The target is GDP-mannose pyrophosphatase from Planctomycetota.

Target sequence: MNHEQEHSILWSGDYFRVIKRGTWEIAQRHHCSGVVGIIPITNDNEVILVEQYREPLRKNVIEFSAGLVGDESGSEHESLKKAAQRELLEETGYKAVDWTYLGNGPTSAGLTNETIHYFLATKLKQINHGGGIDNESITVHHIPFHELNSWLASQESNGKILDIKIYAGLYWLNCHFK

Starting antibody Fv: VH: QVQLVQSGAEVKKPGSSVKVSCKASGYTFTIPLIHWVRQAPGQGLEWIGYIYRPRSATEYNQKFKDKATITADESTNTAYMELSSLRSEDTAVYYCARLPSGSQYWGQGTLVTVSS VL: DIQMTQSPSTLSASVGDRVTITCSASSSLENIHWYQQKPGKAPKLLIYTTSNLASGVPARFSGSGSGTEFTLTISSLQPDDFATYYCHQFNREPWTFGQGTKVEVK

Co-folded model of the target and the binder:
């Protein structure tokens, strides 16, 4: 039992809590084992991105499809790949045959212990139009890879925000298309 | 004006089981983290556990892990707590509650009486 | 398990009295909650995170403390304040409550 294992709860809300560990105040989602992000590439070498309104920013954000892990009943051990497959289908309407794990990293290391795991998804098959579930309104974009940089610049010029993780995705996309 | 509405009082014999329901009144309002707390007659409050519905994740006070089973039905927006192998000492008022810091909602309580 | 011990268990008081209830924890805590409960009713949140008044709670209620010692104070007892009061720790599971303090008419 060491200092790193002990924490106390400072505040608890419906969806997340604030804990204290040593001198650090940390934001944590309830019962979340991680986040997955998906970089989907169509057979025609198009990159799929999504767009949605993000209340914390009060603007539309262009990002990769992503979601929380651990939605199985009574279990936080849902596989990362299974979560990624579910989120890709829900948000974009696609299934993918080939999945490649790209890596992981923190989303905001000074604030939270949240980690996001990225997958490359290829050999896509469109099942439906996507757009999210319930009250979600998600726009799906198909961008040829060779047009991606100019398309992203155009979206910023039109007042939309690019999620910073898109730039990490550009690194992986350049490796894939090398 | 959201309230937690629990099922009615139950009288049960030792050895049987009971399932208490808890539903937010009104439309499709969702309460993601639902706790269960009991109070035996003339006694204080005991925390039983909770369910975090988005992950179907449960946590139990060890004292109750072999007594209580907490579940939720997403199609009806209802949380449940089942008590098994009832004994006379399980006689209590059982509350469901939404307990974020700062603003809380408690159900009206469900009296479970276990007698022969 | 973190044990919460309230003092006194029962307190006889008159309208207008200053009432003080203490809660001692078996381990150091960052914050606690206080609840009021009347017979036949669910508990009602009074004070959250040690010193913050819940919405609709009269200003005569206050909370203080840190570490292992916490206090609920009623500055001038009113007829509506005769009830049982509980402290509650949520810092670690299992969440635990004090055994209660019944405030009754002298």
């Amino acid at each position: 039992m060491n200092h790193e294992q002990e924490h106390s709860i400072l505040w608890s809300g419906d969806y997340f809590r604030v804990i204290k560990r040593g001198t650090w105040e940390i934001a944590q989602r309830h019962h979340c084992s991680g986040v997955v992000g998906i970089i989907p590439i169509t057979n025609d070498n198009e990159v799929i991105l999504v767009e949605q309104y993000r209340e914390p920013l009060r603007k539309n954000v262009i990002e990769f499809s992503a979601g929380l892990v651990g939605d199985e009943s009574g279990s936080e051990h849902e596989s990362l790949k299974k979560a990624a497959q579910r989120e890709l289908l829900e948000e974009t309407g696609y299934k993918a045959v080939d999945w490649t794990y790209l890596g992981n990293g923190p989303t905001s290391a000074g604030l939270t212990n949240e980690t996001i795991h990225y997958f490359l998804a290829t050999k896509l098959k469109q099942i439906n139009h996507g757009g999210g579930i319930d009250n979600e309104s998600i726009t799906v974009h198909h961008i040829p890879f060779h047009e991606l940089n100019s398309w992203l610049a155009s979206q910023e010029s039109n007042g939309k925000i690019l999620d910073i993780k898109i730039y990490a995705g550009l690194y992986w996309l350049n490796c894939h298309f090398k | 004006q959201v309230q937690l509405v629990q099922s009615g009082a139950e009288v049960k014999k030792p050895g049987s089981s009971v399932k208490v329901s808890c539903k937010a009144s009104g439309y499709t309002f969702t309460i993601p983290l639902i706790h269960w707390v009991r109070q035996a007659p003339g006694q204080g409050l005991e925390w039983i556990g909770y369910i975090y519905r988005p992950r179907s994740a449960t946590e139990y006070n060890q004292k109750f892990k072999d007594k209580a089973t907490i579940t939720a039905d997403e199609s009806t927006n209802t949380a449940y707590m089942e008590l098994s192998s009832l004994r006379s000492e399980d006689t209590a008022v059982y509350y469901c509650a939404r307990l974020p810091s700062g603003s809380q909602y408690w159900g009206q309580g469900t009296l479970v009486t276990v007698s022969s | 398990d973190i044990q919460m011990t309230q003092s006194p268990s029962t307190l006889s008081a008159s309208v207008g009295d200053r009432v003080t209830i203490t809660c001692s924890a078996s381990s150091s805590l960052e914050n606690i909650h206080w609840y009021q409960q009347k017979p036949g009713k669910a508990p009602k949140l009074l004070i959250y995170t040690t010193s913050n008044l819940a919405s609709g709670v009269p200003a005569r209620f206050s909370g203080s403390g840190s570490g292992t010692e916490f206090t609920l104070t009623i500055s001038s007892l009113q007829p509506d304040d005769f009830a049982t009061y509980y402290c509650h720790q949520f810092n670690r599971e299992p969440w635990t409550f004090g055994q209660g303090t019944k405030v009754e008419v002298k």

All structures and binding changes described here are computational predictions, and none has been observed experimentally.

The first candidate, VL T49S (residues are numbered sequentially along each chain), is predicted to be tolerated. VL Thr49 in CDR-L2 only grazes target Leu10, and the smaller serine makes no lasting contact. The lost methyl group appears to contribute little, and the starting design is retained.

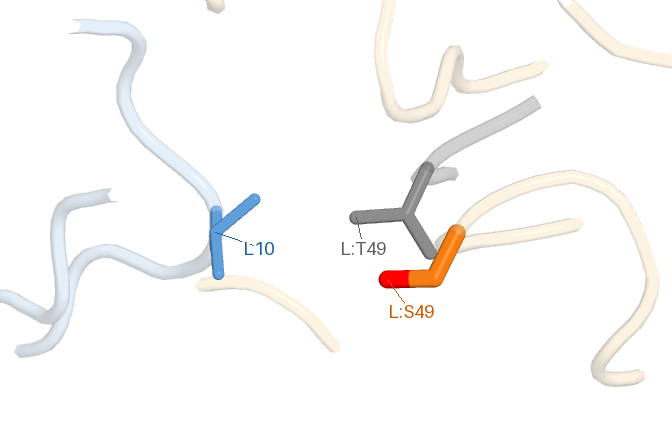
VL T49S beside target Leu10, with the old side chain in gray, the new one in orange and the target in blue. Only one of the repeated predictions is pictured each time, with dashes for its possible hydrogen bonds; a bond that most other predictions lack is treated as absent in the text.

VH Y52H, in CDR-H2, ranks about level with the starting design and is not adopted. Histidine rests against target His30 and His31 just as tyrosine does, which suggests that a smaller, more polar ring can cover this patch about as well.

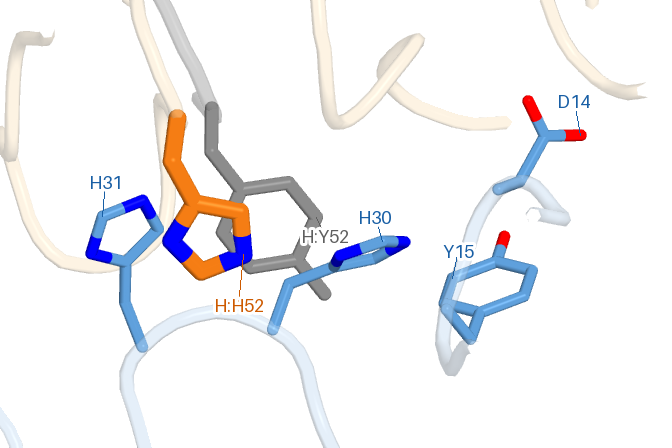
VH Y52H with target Asp14, Tyr15, His30 and His31.

VH S101R, in CDR-H3, is a large predicted loss and is discarded. VH Ser101 lies against target Trp11 and hydrogen-bonds to the backbone of target Ser12, including through its own backbone. The arginine version cannot be placed reliably on the target, so its contacts are unknown. A plausible reading is that such a close approach of the main chains leaves no room for a long, charged side chain.

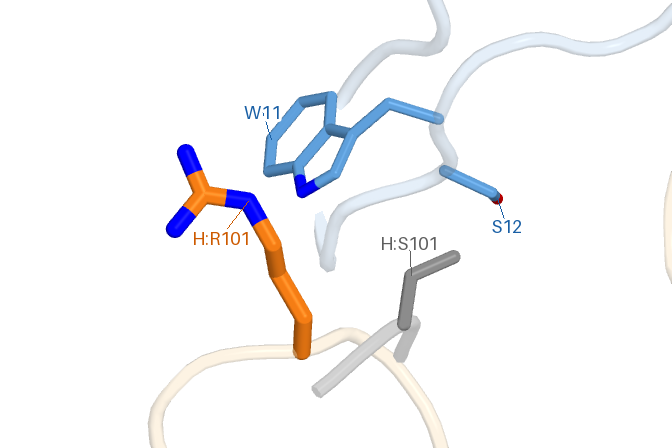
VH S101R with target Trp11 and Ser12.

VH P32E, in CDR-H1, is predicted to be severely damaging, so proline stays. VH Pro32 sits against target Asp14 and Tyr15, whereas the glutamate version yields no dependable binding arrangement. The change may both remove a compact, rigid contact and bring a negative charge up to target Asp14.

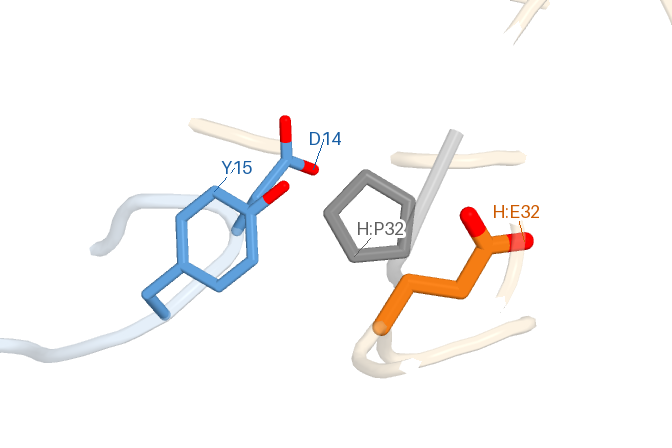
VH P32E with target Asp14 and Tyr15.

VL R92N, in CDR-L3, is expected neither to help nor to hurt. Arginine leans on target Glu6, while asparagine instead hydrogen-bonds to the backbone of target Glu4 and His7. These ways of engaging the target's N-terminal stretch seem roughly equivalent, and the change is not carried forward.

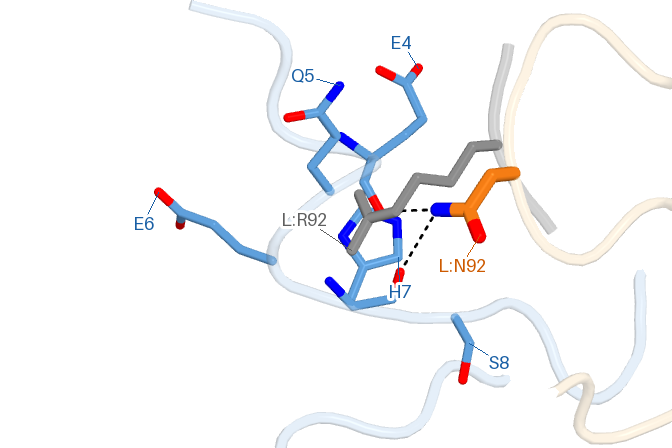
VL R92N with target Glu4, Gln5, Glu6, His7 and Ser8.

VL W95E, in CDR-L3, is predicted to be advantageous. It exchanges a bulky aromatic side chain for an acidic one, but neither makes a persistent contact with the target, so the contacts do not explain the gain. This becomes the best design so far, and subsequent candidates carry VL Glu95.

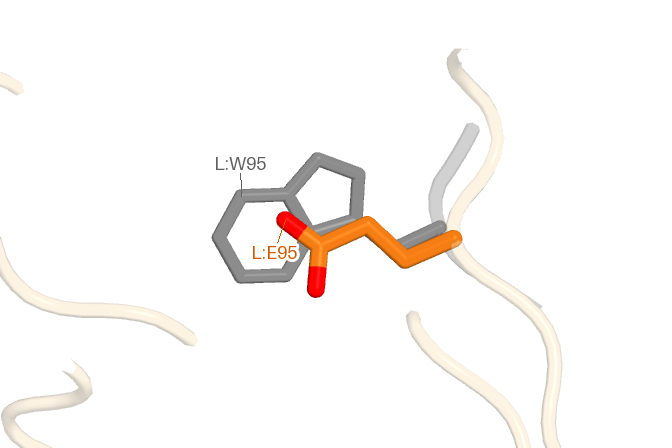
VL W95E, with no target residue near enough to be drawn.

VH S56L, in CDR-H2, is predicted to be tolerated. Serine touches target Ser73, and leucine has no consistent partner on the target. That contact appears dispensable, but with nothing gained, serine is kept.

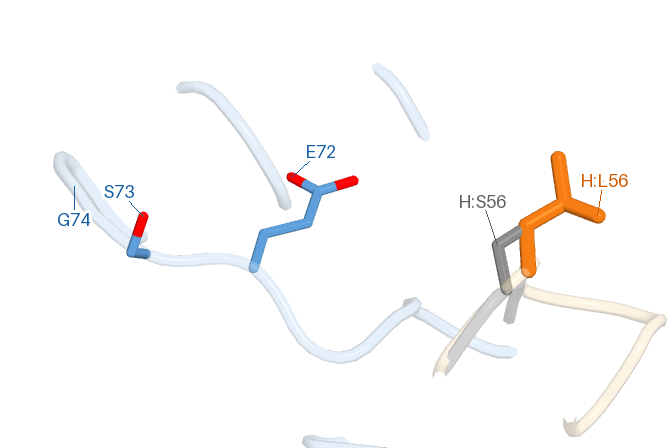
VH S56L with target Glu72, Ser73 and Gly74.

VH Y52F ranks alongside the best design so far and does not replace it. Phenylalanine remains against target His30 and His31 and also reaches target Tyr15. Together with the histidine result, this suggests that the position accepts various flat rings and has little need of the tyrosine hydroxyl.

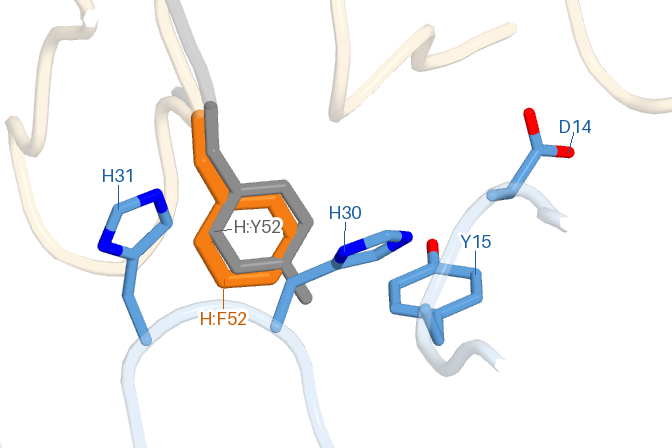
VH Y52F with target Asp14, Tyr15, His30 and His31.

VL E30V, in CDR-L1, is expected to hurt and is set aside. VL Glu30 contacts target Leu10 and forms a salt bridge with target Lys20, both in strands. Valine preserves only the Leu10 contact, so the likely cost is that this short, nonpolar side chain leaves the lysine unengaged.

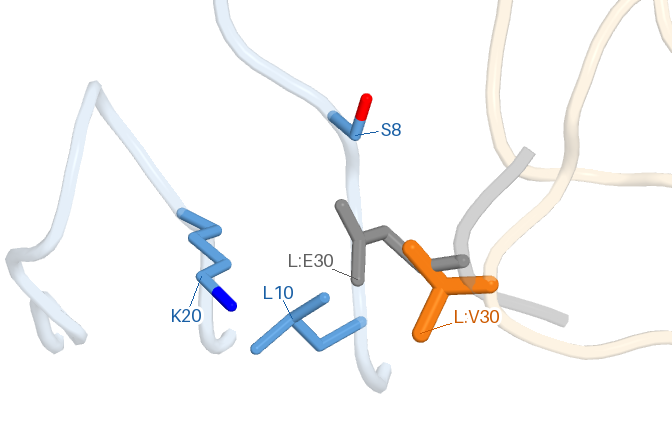
VL E30V with target Ser8, Leu10 and Lys20.

VL N91H, in CDR-L3, ranks lower than the best design so far. Asparagine touches target Ser8 and hydrogen-bonds to the backbone of target Ile9, partly through its own main chain. Histidine keeps these interactions and adds packing against Ile9, while VH Arg55 picks up contact with target His31. The contacts therefore do not account for the loss, and asparagine is retained.

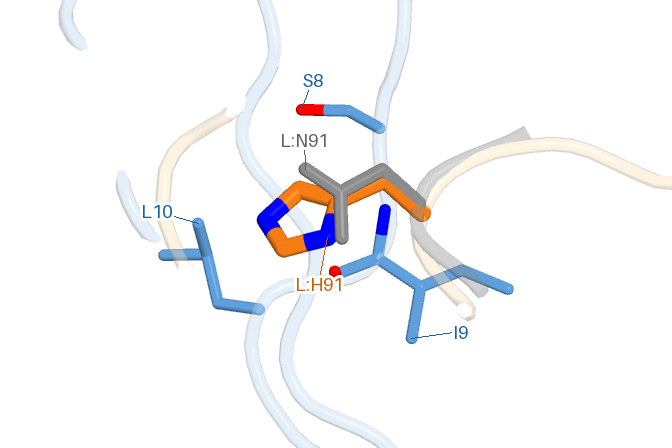
VL N91H with target Ser8, Ile9 and Leu10.

VL E30Y is predicted to be neutral. Tyrosine gives up the salt bridge but lies across target Ser8, Leu10 and Lys20. Elsewhere, VH Arg55 gains a hydrogen bond to the backbone of target His31 and VL Arg92 meets target Glu6, while VH Ser101 loses a hydrogen bond to the backbone of target Ser12. Set beside valine, this suggests that reaching target Lys20 is what matters, whether by charge or by packing. Glutamate remains in place.

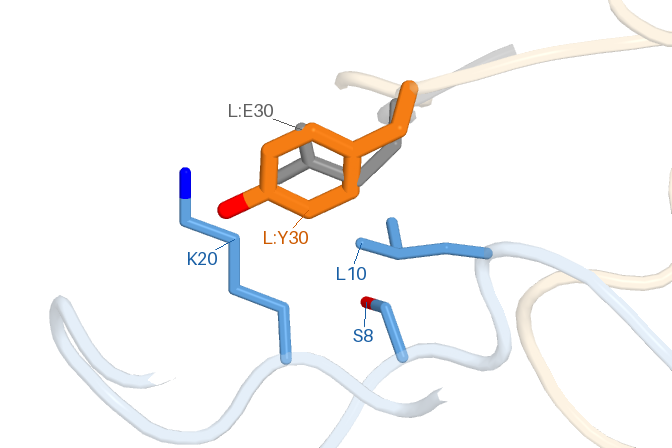
VL E30Y with target Ser8, Leu10 and Lys20.

VH P32K is a predicted loss and is not kept. Lysine gives up proline's contacts with target Asp14 and Tyr15 and finds no stable replacement. Around target His31, VH Arg55 gains packing and a hydrogen bond to the backbone, while VH Glu59 loses contact. Since both charges are predicted to hurt at VH position 32, proline's shape and rigidity probably matter, and repulsion from target Asp14 may explain why glutamate costs more.

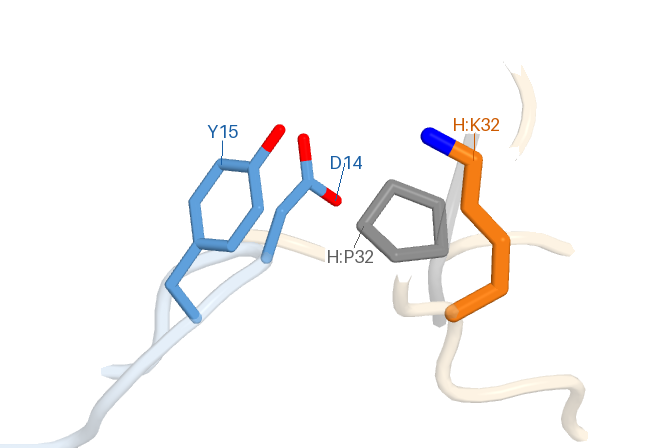
VH P32K with target Asp14 and Tyr15.

VH Y50R, in CDR-H2, is predicted to be damaging. Tyrosine both rests on target His31 and hydrogen-bonds to it, whereas arginine does neither and puts its positive charge near target Arg17. VH Arg55 also moves its hydrogen bond from the backbone of target Val69 to that of target His31, against which it now sits. VH Glu59 loses that histidine, and VL Phe90 gains contact with target Leu10. The lost tyrosine interactions and charge repulsion are the likeliest causes, and the change is dropped.

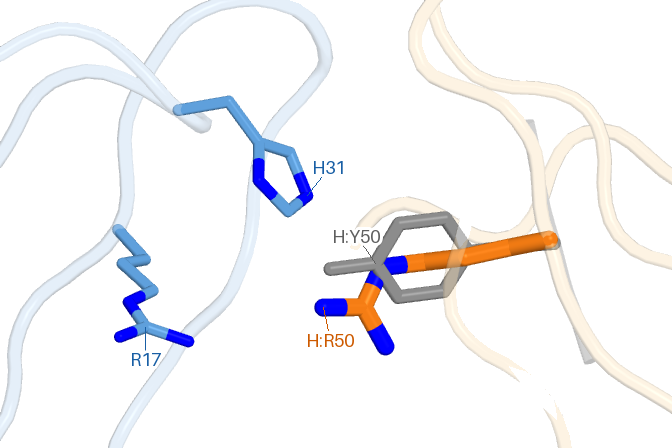
VH Y50R with target Arg17 and His31.

VH P100V, in CDR-H3, is a predicted gain. Proline touches only target Gly13, while valine covers both Gly13 and Asp14 in that loop. In addition, VL Asn31 gains a hydrogen bond to the backbone of target Leu10, and VL Phe90 settles against the same leucine. The branched side chain may fit the loop better, or releasing proline's backbone constraint may let the Fv seat more closely. The change joins VL W95E in the best design so far.

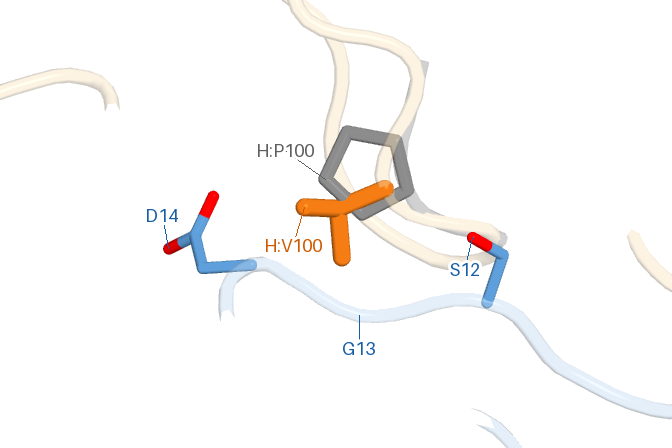
VH P100V with target Ser12, Gly13 and Asp14.

VH R55F, in CDR-H2, ranks higher than that design and is carried forward. Arginine lies along target His31, Leu68 and Gly70 and hydrogen-bonds to the backbone of target Val69. Phenylalanine forfeits the bond but keeps the packing and extends it to target Cys32 and Val69. This largely nonpolar patch, where a loop meets a strand, seems better served by an aromatic ring than by a flexible, charged side chain.

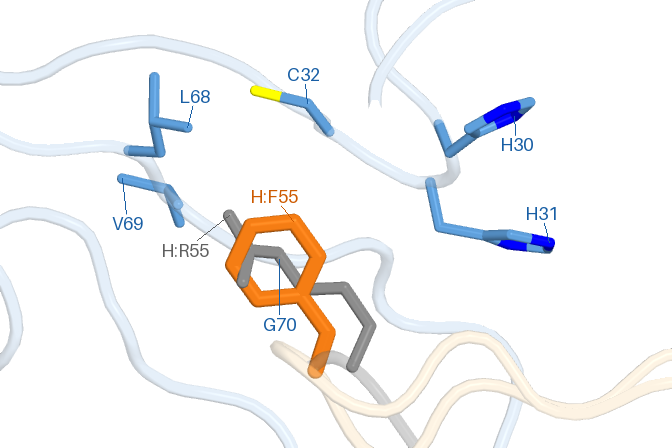
VH R55F with target His30, His31, Cys32, Leu68, Val69 and Gly70.

VH L33H, in CDR-H1, is expected to hurt, so leucine stays. Both side chains contact target His30, while target Trp11 gains VH Val100 as a partner and loses the framework residue VL Tyr48. The contacts give no clear cause, although a polar ring may fit this spot less well than leucine, or the shift around target Trp11 may be unfavorable.

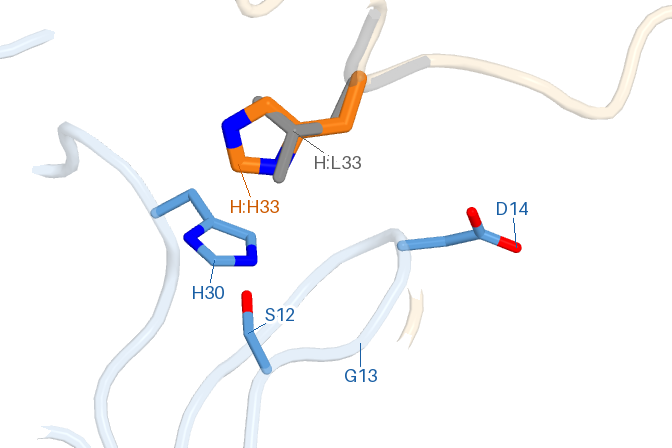
VH L33H with target Ser12, Gly13, Asp14 and His30.

The best design overall combines VH R55F/P100V with VL W95E. It ranks far higher than the starting design in predicted binding, and its interface is modelled with confidence.

Final antibody Fv: VH: QVQLVQSGAEVKKPGSSVKVSCKASGYTFTIPLIHWVRQAPGQGLEWIGYIYRPFSATEYNQKFKDKATITADESTNTAYMELSSLRSEDTAVYYCARLVSGSQYWGQGTLVTVSS VL: DIQMTQSPSTLSASVGDRVTITCSASSSLENIHWYQQKPGKAPKLLIYTTSNLASGVPARFSGSGSGTEFTLTISSLQPDDFATYYCHQFNREPETFGQGTKVEVK

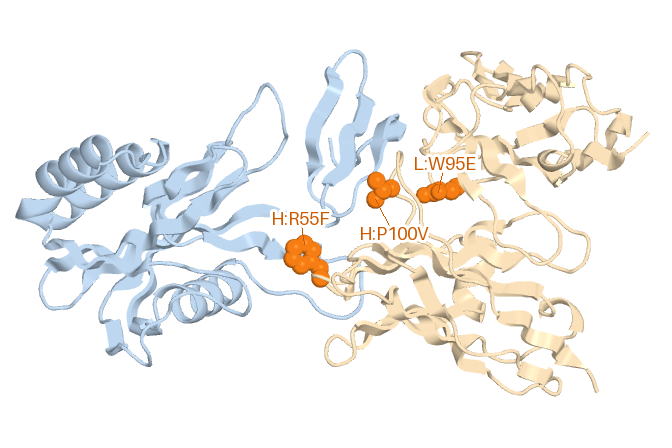
The whole final complex, with the target in pale blue, the binder in pale orange and the side chains of VH R55F/P100V and VL W95E as orange spheres.

The predictions favor a binder that follows the target from Glu6 to Tyr15 and also covers target His30, His31 and the neighboring patch from Leu68 to Gly70. Along the first stretch, they favor compact residues: proline at VH 32, valine at VH 100, and VH Ser101 and VL Asn91 for hydrogen bonds to the target backbone. VL 30 appears to need a side chain that reaches target Lys20, as glutamate and tyrosine do. In the final model, VH Arg98 forms a salt bridge with target Asp14, and VL Asn31, Tyr48 and Phe90 line the target strand, although no candidate tests these positions.

Around target His30 and His31, the predictions favor nonpolar and aromatic side chains: leucine at VH 33, a hydrogen-bonding tyrosine at VH 50, any of the rings tried at VH 52, and phenylalanine at VH 55. Away from direct contact, they prefer glutamate to tryptophan at VL 95, for reasons that remain unclear, while VL 49, VL 92 and VH 56 show some latitude. They disfavor either charge at VH 32, arginine at VH 50 or VH 101, valine at VL 30, and histidine at VH 33 or VL 91.